How does a binder grip a surface where acidic side chains, greasy patches and exposed backbone lie side by side? Each asks for different chemistry, and any polar group that loses its water needs a new partner. That is the problem on this nucleotidyl transferase from Synergistales, at a site made of a strand and its neighbouring helices and loops.

The target sequence: MGDELAVILAGGLGTRLRRVVSDCPKSLAPIDGKPFLHWLFLFLRQKGIGQCVLLLGYKSEQIIEYCQNGEKWGLSIEYSLEPKPLDKGGALRYALPLIQKERFLFLNGDTLLDVNIEQMFYQSRKLDSDVLIALRKWPSIERTDPVEVDKQNRVLRFGNPSIKAGCDGHWLVNGGMYIVKRSILEPLPEGRLSWEKNVLPSLLNDGKDVYAFEAKGYFIDIGVPEDYEKSQMEIPQFINSLSS

Our starting binder, a nanobody: EVQLQASGGGLVQAGGSLRLSCAASGRTSNILTMAWFRQAPGKEREFVTAIFTIIGRTSYTDSVKGRFTISRDNAKNTVYLEMNSLKPEDTAVYYCATRPHYSSNLEALSSLFDYWGQGTQVTVSS

All structures here are computed, so every effect on binding is a prediction rather than a measurement. Numbering runs sequentially along each chain, with no antibody scheme. Each variant is built on the incumbent, the best design so far, and compared with it.

Q: Does H101V, in CDR3, make the nanobody bind better?

A: No, it is predicted to bind far worse. H101 hydrogen-bonds to target S80 and rests against S80, Y94 and L98. With valine, no reliable binding arrangement emerges. A short, branched side chain probably cannot span the space that the ring fills.

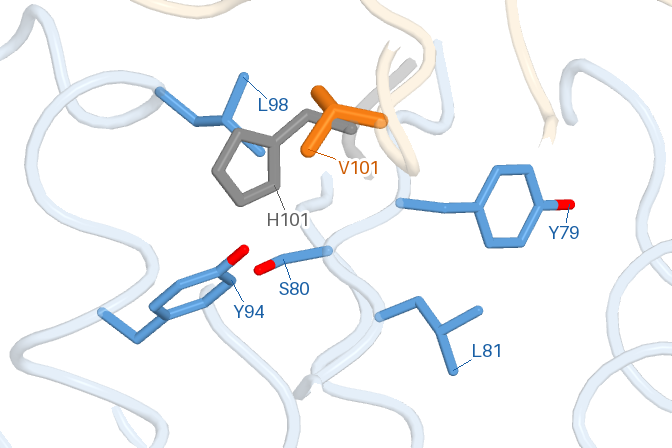
H101V beside target S80, Y94 and L98, with the old side chain gray, the new one orange and target residues blue. Each close-up shows one of several predicted models, with close polar atoms joined by dashes; the discussion ignores those that don't recur across predictions.

Q: Would the L106E variant be preferred over the incumbent?

A: No, the incumbent is predicted to bind better. L106 in CDR3 lies against target L98 and Q100, whereas the glutamate variant cannot be placed with confidence. A charge is plausibly unwelcome beside the target's leucine.

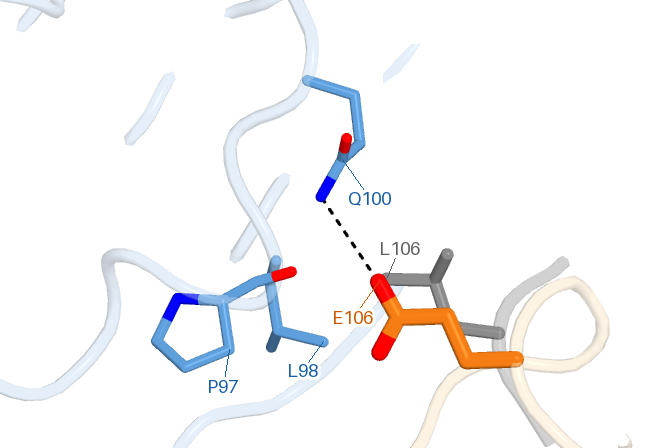
L106E with target P97, L98 and Q100.

Q: Is I54R, in CDR2, an upgrade or a downgrade?

A: A large predicted downgrade. I54 touches E61 and I64 on a target helix. We might expect arginine to pair with that glutamate, but the modelled complex becomes uncertain. The compact nonpolar contact seems to matter more than a possible salt bridge.

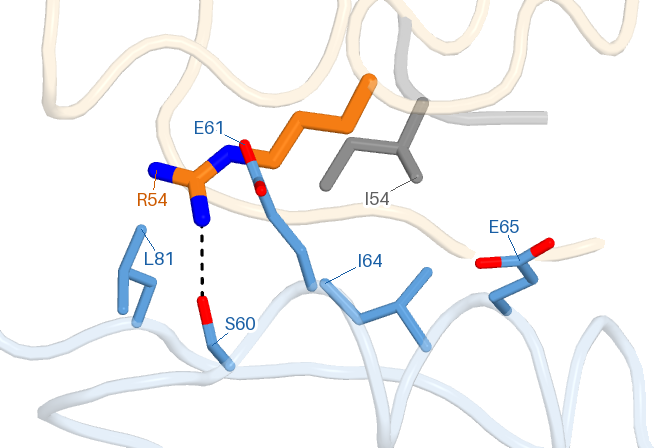
I54R with target E61, I64 and E65.

Q: Is the opposite charge, I54D, an upgrade?

A: No, computed binding is far worse, again without a dependable docking. Aspartate would give up the greasy contact with target I64 and bring negative charge near target E61. Since both charges fail, losing isoleucine's shape and hydrophobicity is the simplest shared explanation.

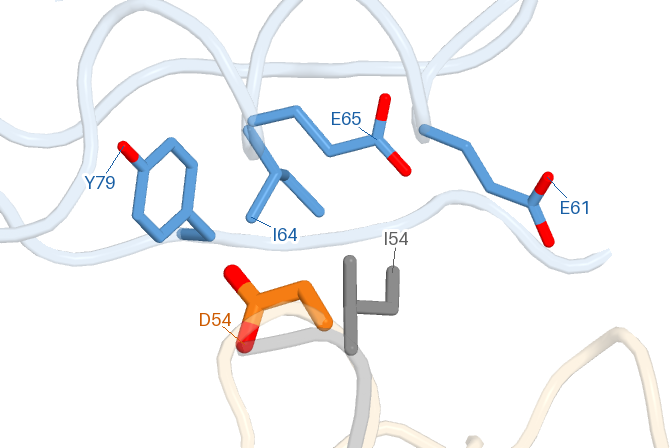
I54D laid onto the earlier design's pose, with target E61, I64, E65 and Y79.

Q: Does S29G, in CDR1, improve binding?

A: No, predicted binding stays about the same. Serine and glycine alike only graze target L81, so there seems little to lose. Binder N30 picks up a contact with L81 to no clear benefit, and we keep serine.

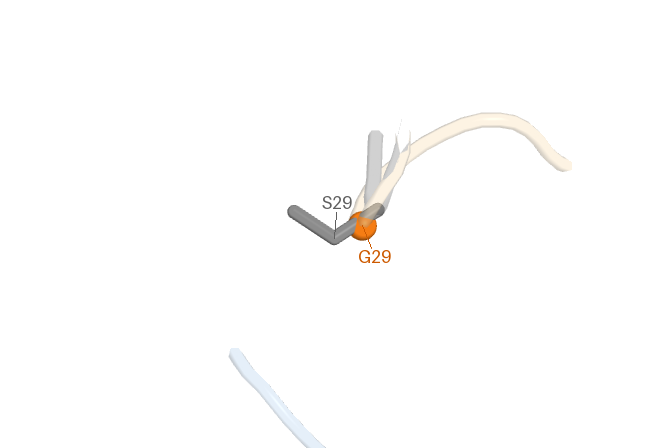
S29G, with no target residue near enough to be drawn.

Q: Would we prefer Y102R to the incumbent?

A: No, the incumbent is expected to bind far better. Y102 in CDR3 lies against target Y79, and their backbones share a hydrogen bond. Arginine has the same backbone groups, yet the variant finds no convincing fit. The aromatic ring may help hold that backbone in position.

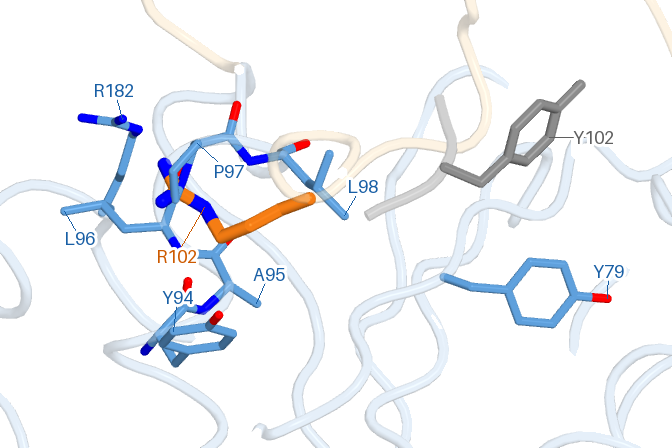
Y102R laid onto the earlier design's pose, with target residues including Y79, Y94 and L98.

Q: For binding, is P100N an upgrade or a downgrade?

A: A predicted upgrade, and our new incumbent. P100 in CDR3 makes a backbone hydrogen bond with target L81 and touches target Y94. Asparagine preserves both and adds a hydrogen bond to Y94, while binder H101 gains one to that tyrosine's backbone. Tyrosine offers a polar hydroxyl as well as a ring, which may be why a small polar neighbour suits it.

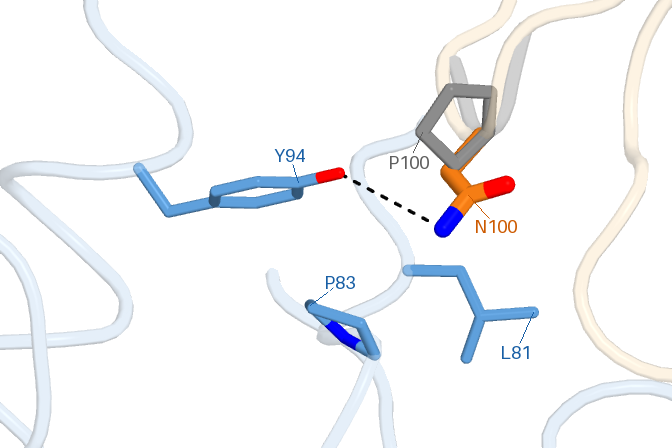
P100N with target L81, P83 and Y94.

Q: Is H101F together with D114Q an upgrade?

A: Yes, a large predicted upgrade, and both CDR3 mutations carry forward. Phenylalanine gives up histidine's hydrogen bonds to target S80 and the Y94 backbone, but still sits against S80, Y94 and L98. Q114 hydrogen-bonds to target Y94, which aspartate scarcely reaches. A greasier ring may suit the patch, and a longer, neutral amide may suit the tyrosine. Because they arrive together, we cannot divide the credit.

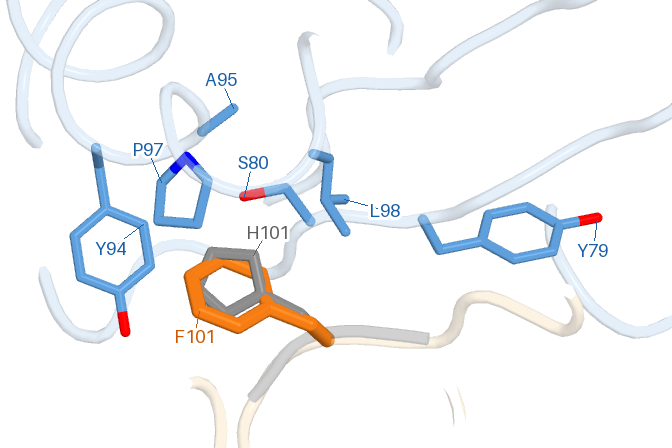
H101F with target S80, Y94, P97 and L98.

Q: Do L32E and S103G together strengthen binding?

A: No, predicted binding falls sharply, and the nanobody's placement becomes unreliable. In the incumbent, L32 of CDR1 leans on target Y79 and L81, while S103 of CDR3 hydrogen-bonds to target E78. Glutamate would put charge on a nonpolar patch, and glycine removes a hydroxyl and may loosen the loop. Either or both could be responsible.

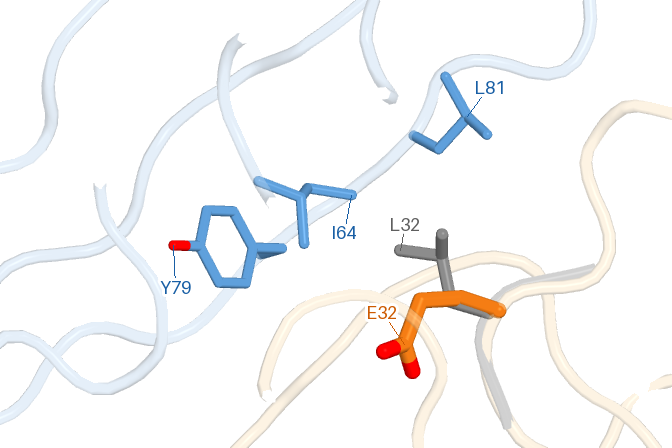
L32E laid onto the earlier design's pose, with target I64, Y79 and L81.

Q: Would N100S be preferred for engaging the target?

A: No, neither design is predicted to bind better, so asparagine stays. Serine retains the backbone bond with target L81 and the hydrogen bond to target Y94. Packing against L81 is lost, as is binder N30's bond to the target P83 backbone, at no evident cost. Either small polar residue appears adequate.

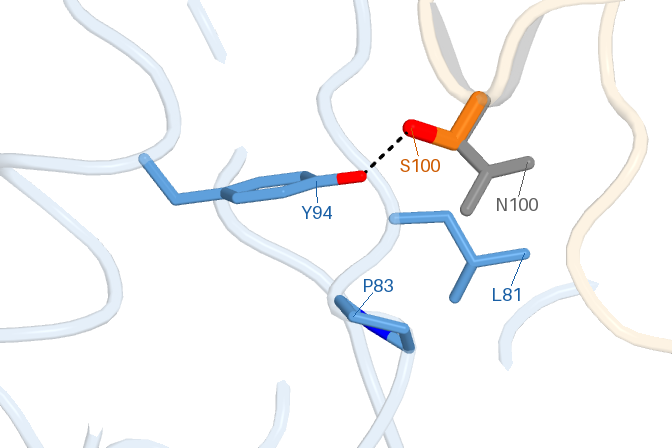
N100S with target L81, P83 and Y94.

Q: Is L106V with Q114W an upgrade or a downgrade?

A: A predicted downgrade. Where leucine rests on target L98 and Q100, the shorter valine only brushes them and P97. Tryptophan contacts target Y94 but lacks glutamine's hydrogen bond, and binder R27 loses its bond to the target P83 backbone. New contacts, from binder F101 to target P97 and binder N105 to target E78, apparently do not compensate. We cannot tell which mutation costs more.

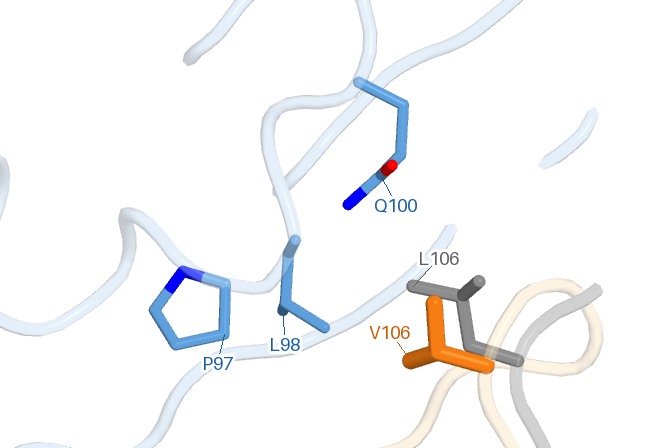
L106V with target P97, L98 and Q100.

Q: Is N30S, in CDR1, an upgrade?

A: Yes, computed binding improves, and this variant becomes the incumbent. Serine stays against target L81 but hydrogen-bonds to the backbone of target E82 instead of P83. Binder F101 gains contact with target P97, while binder N100 and L106 lose their packing on target L81 and L98, respectively. The shorter side chain may let the loops settle more comfortably, though this mixed exchange shows no single cause.

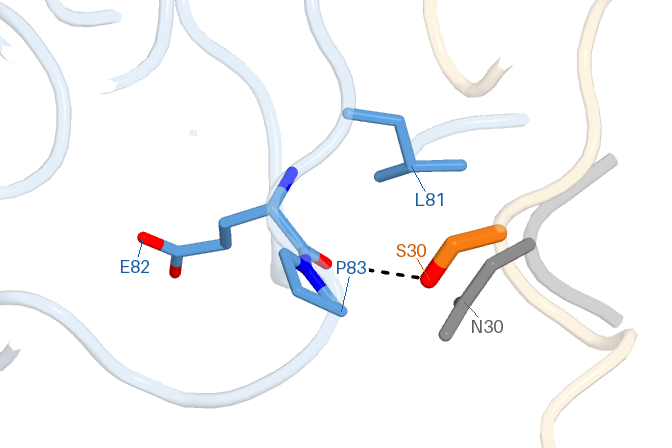
N30S with target L81, E82 and P83.

Q: Does combining N100F and F101A make the nanobody bind better?

A: No, it is predicted to bind far worse, with no trustworthy complex. Shifting the ring one position earlier removes the amide beside target Y94 and leaves only a methyl where F101 covers target S80, Y94, P97 and L98. The result agrees with H101V, although these two mutations are not separated.

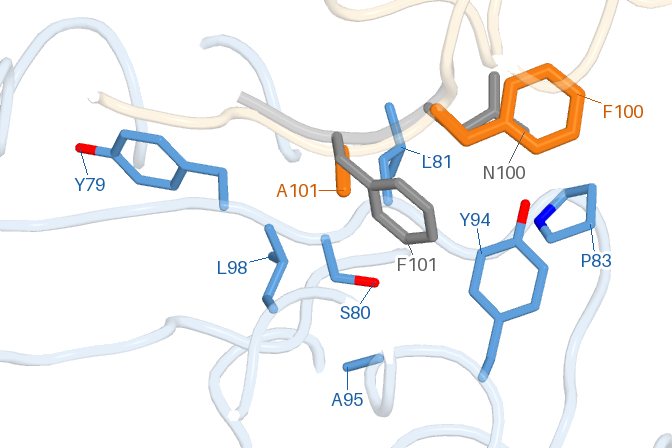
N100F and F101A laid onto the earlier design's pose, with target S80, L81, Y94 and L98.

Q: Would S103K be preferred over the incumbent?

A: No, the incumbent is predicted to bind far better. Lysine replaces serine's hydrogen bond to target E78 with a salt bridge and also reaches target L98. Elsewhere, however, binder S30 loses its bond to the target E82 backbone, and binder L106 its packing on target Q100. The long side chain may shift the whole interface, so an attractive local pairing can mislead us.

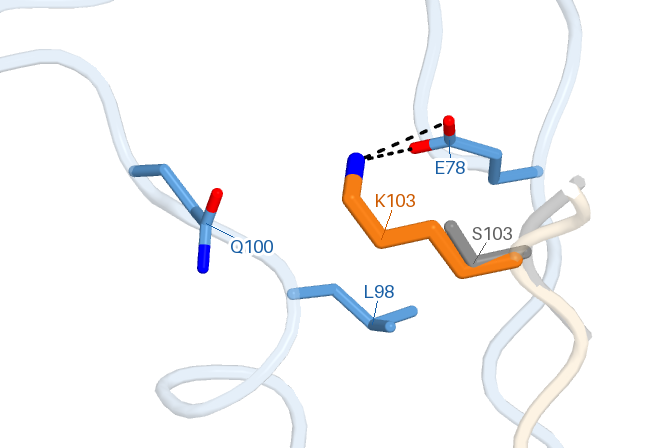
S103K with target E78, L98 and Q100.

Q: Is I55M, in CDR2, an upgrade or a downgrade?

A: Neither; the prediction is a sideways move. Both side chains lie against target Q68, and binder F52 loses contact with target Y79 without an evident penalty. The position seems to tolerate another nonpolar residue of similar size, and isoleucine stays.

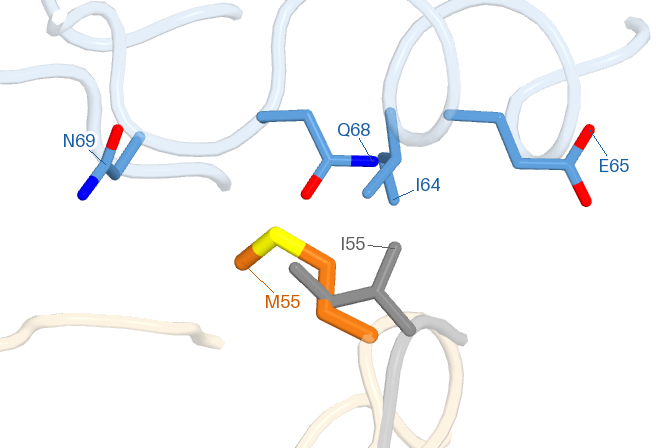
I55M with target I64, E65, Q68 and N69.

The best design overall carries N30S, P100N, H101F and D114Q. It is predicted to bind far better than the start, with a confidently modelled interface.

Its sequence: EVQLQASGGGLVQAGGSLRLSCAASGRTSSILTMAWFRQAPGKEREFVTAIFTIIGRTSYTDSVKGRFTISRDNAKNTVYLEMNSLKPEDTAVYYCATRNFYSSNLEALSSLFQYWGQGTQVTVSS

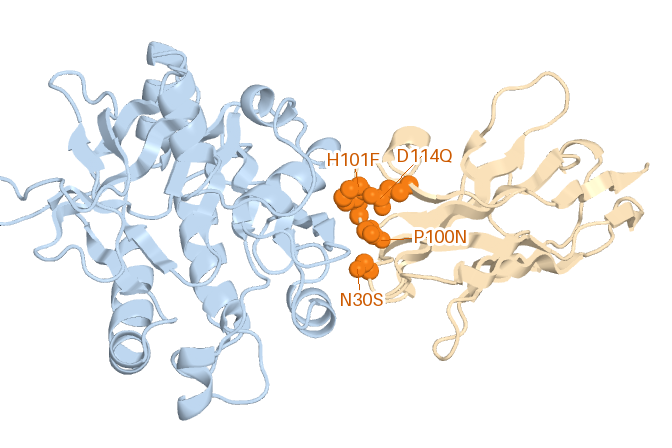
The whole final complex, with the target pale blue, the binder pale orange and the side chains that differ from the start as orange spheres.

So what does this target want? The predictions favor a CDR3 whose backbone, at positions 100 and 102, pairs with the target strand at L81 and Y79. Around that pairing they favor asparagine or serine at 100, tyrosine at 102 and a small hydrogen-bonding serine at 103. They also favor phenylalanine at 101 together with glutamine at 114, both engaging target Y94.

On the flanks, the models prefer serine at binder position 30, within reach of the target backbone, and nonpolar side chains at 32, 54 and 106. Positions 29 and 55 tolerate the modest changes tried. The predictions argue against shrinking the ring at 101, putting charge on the nonpolar contacts, or adding a long positive side chain simply because a target glutamate is nearby.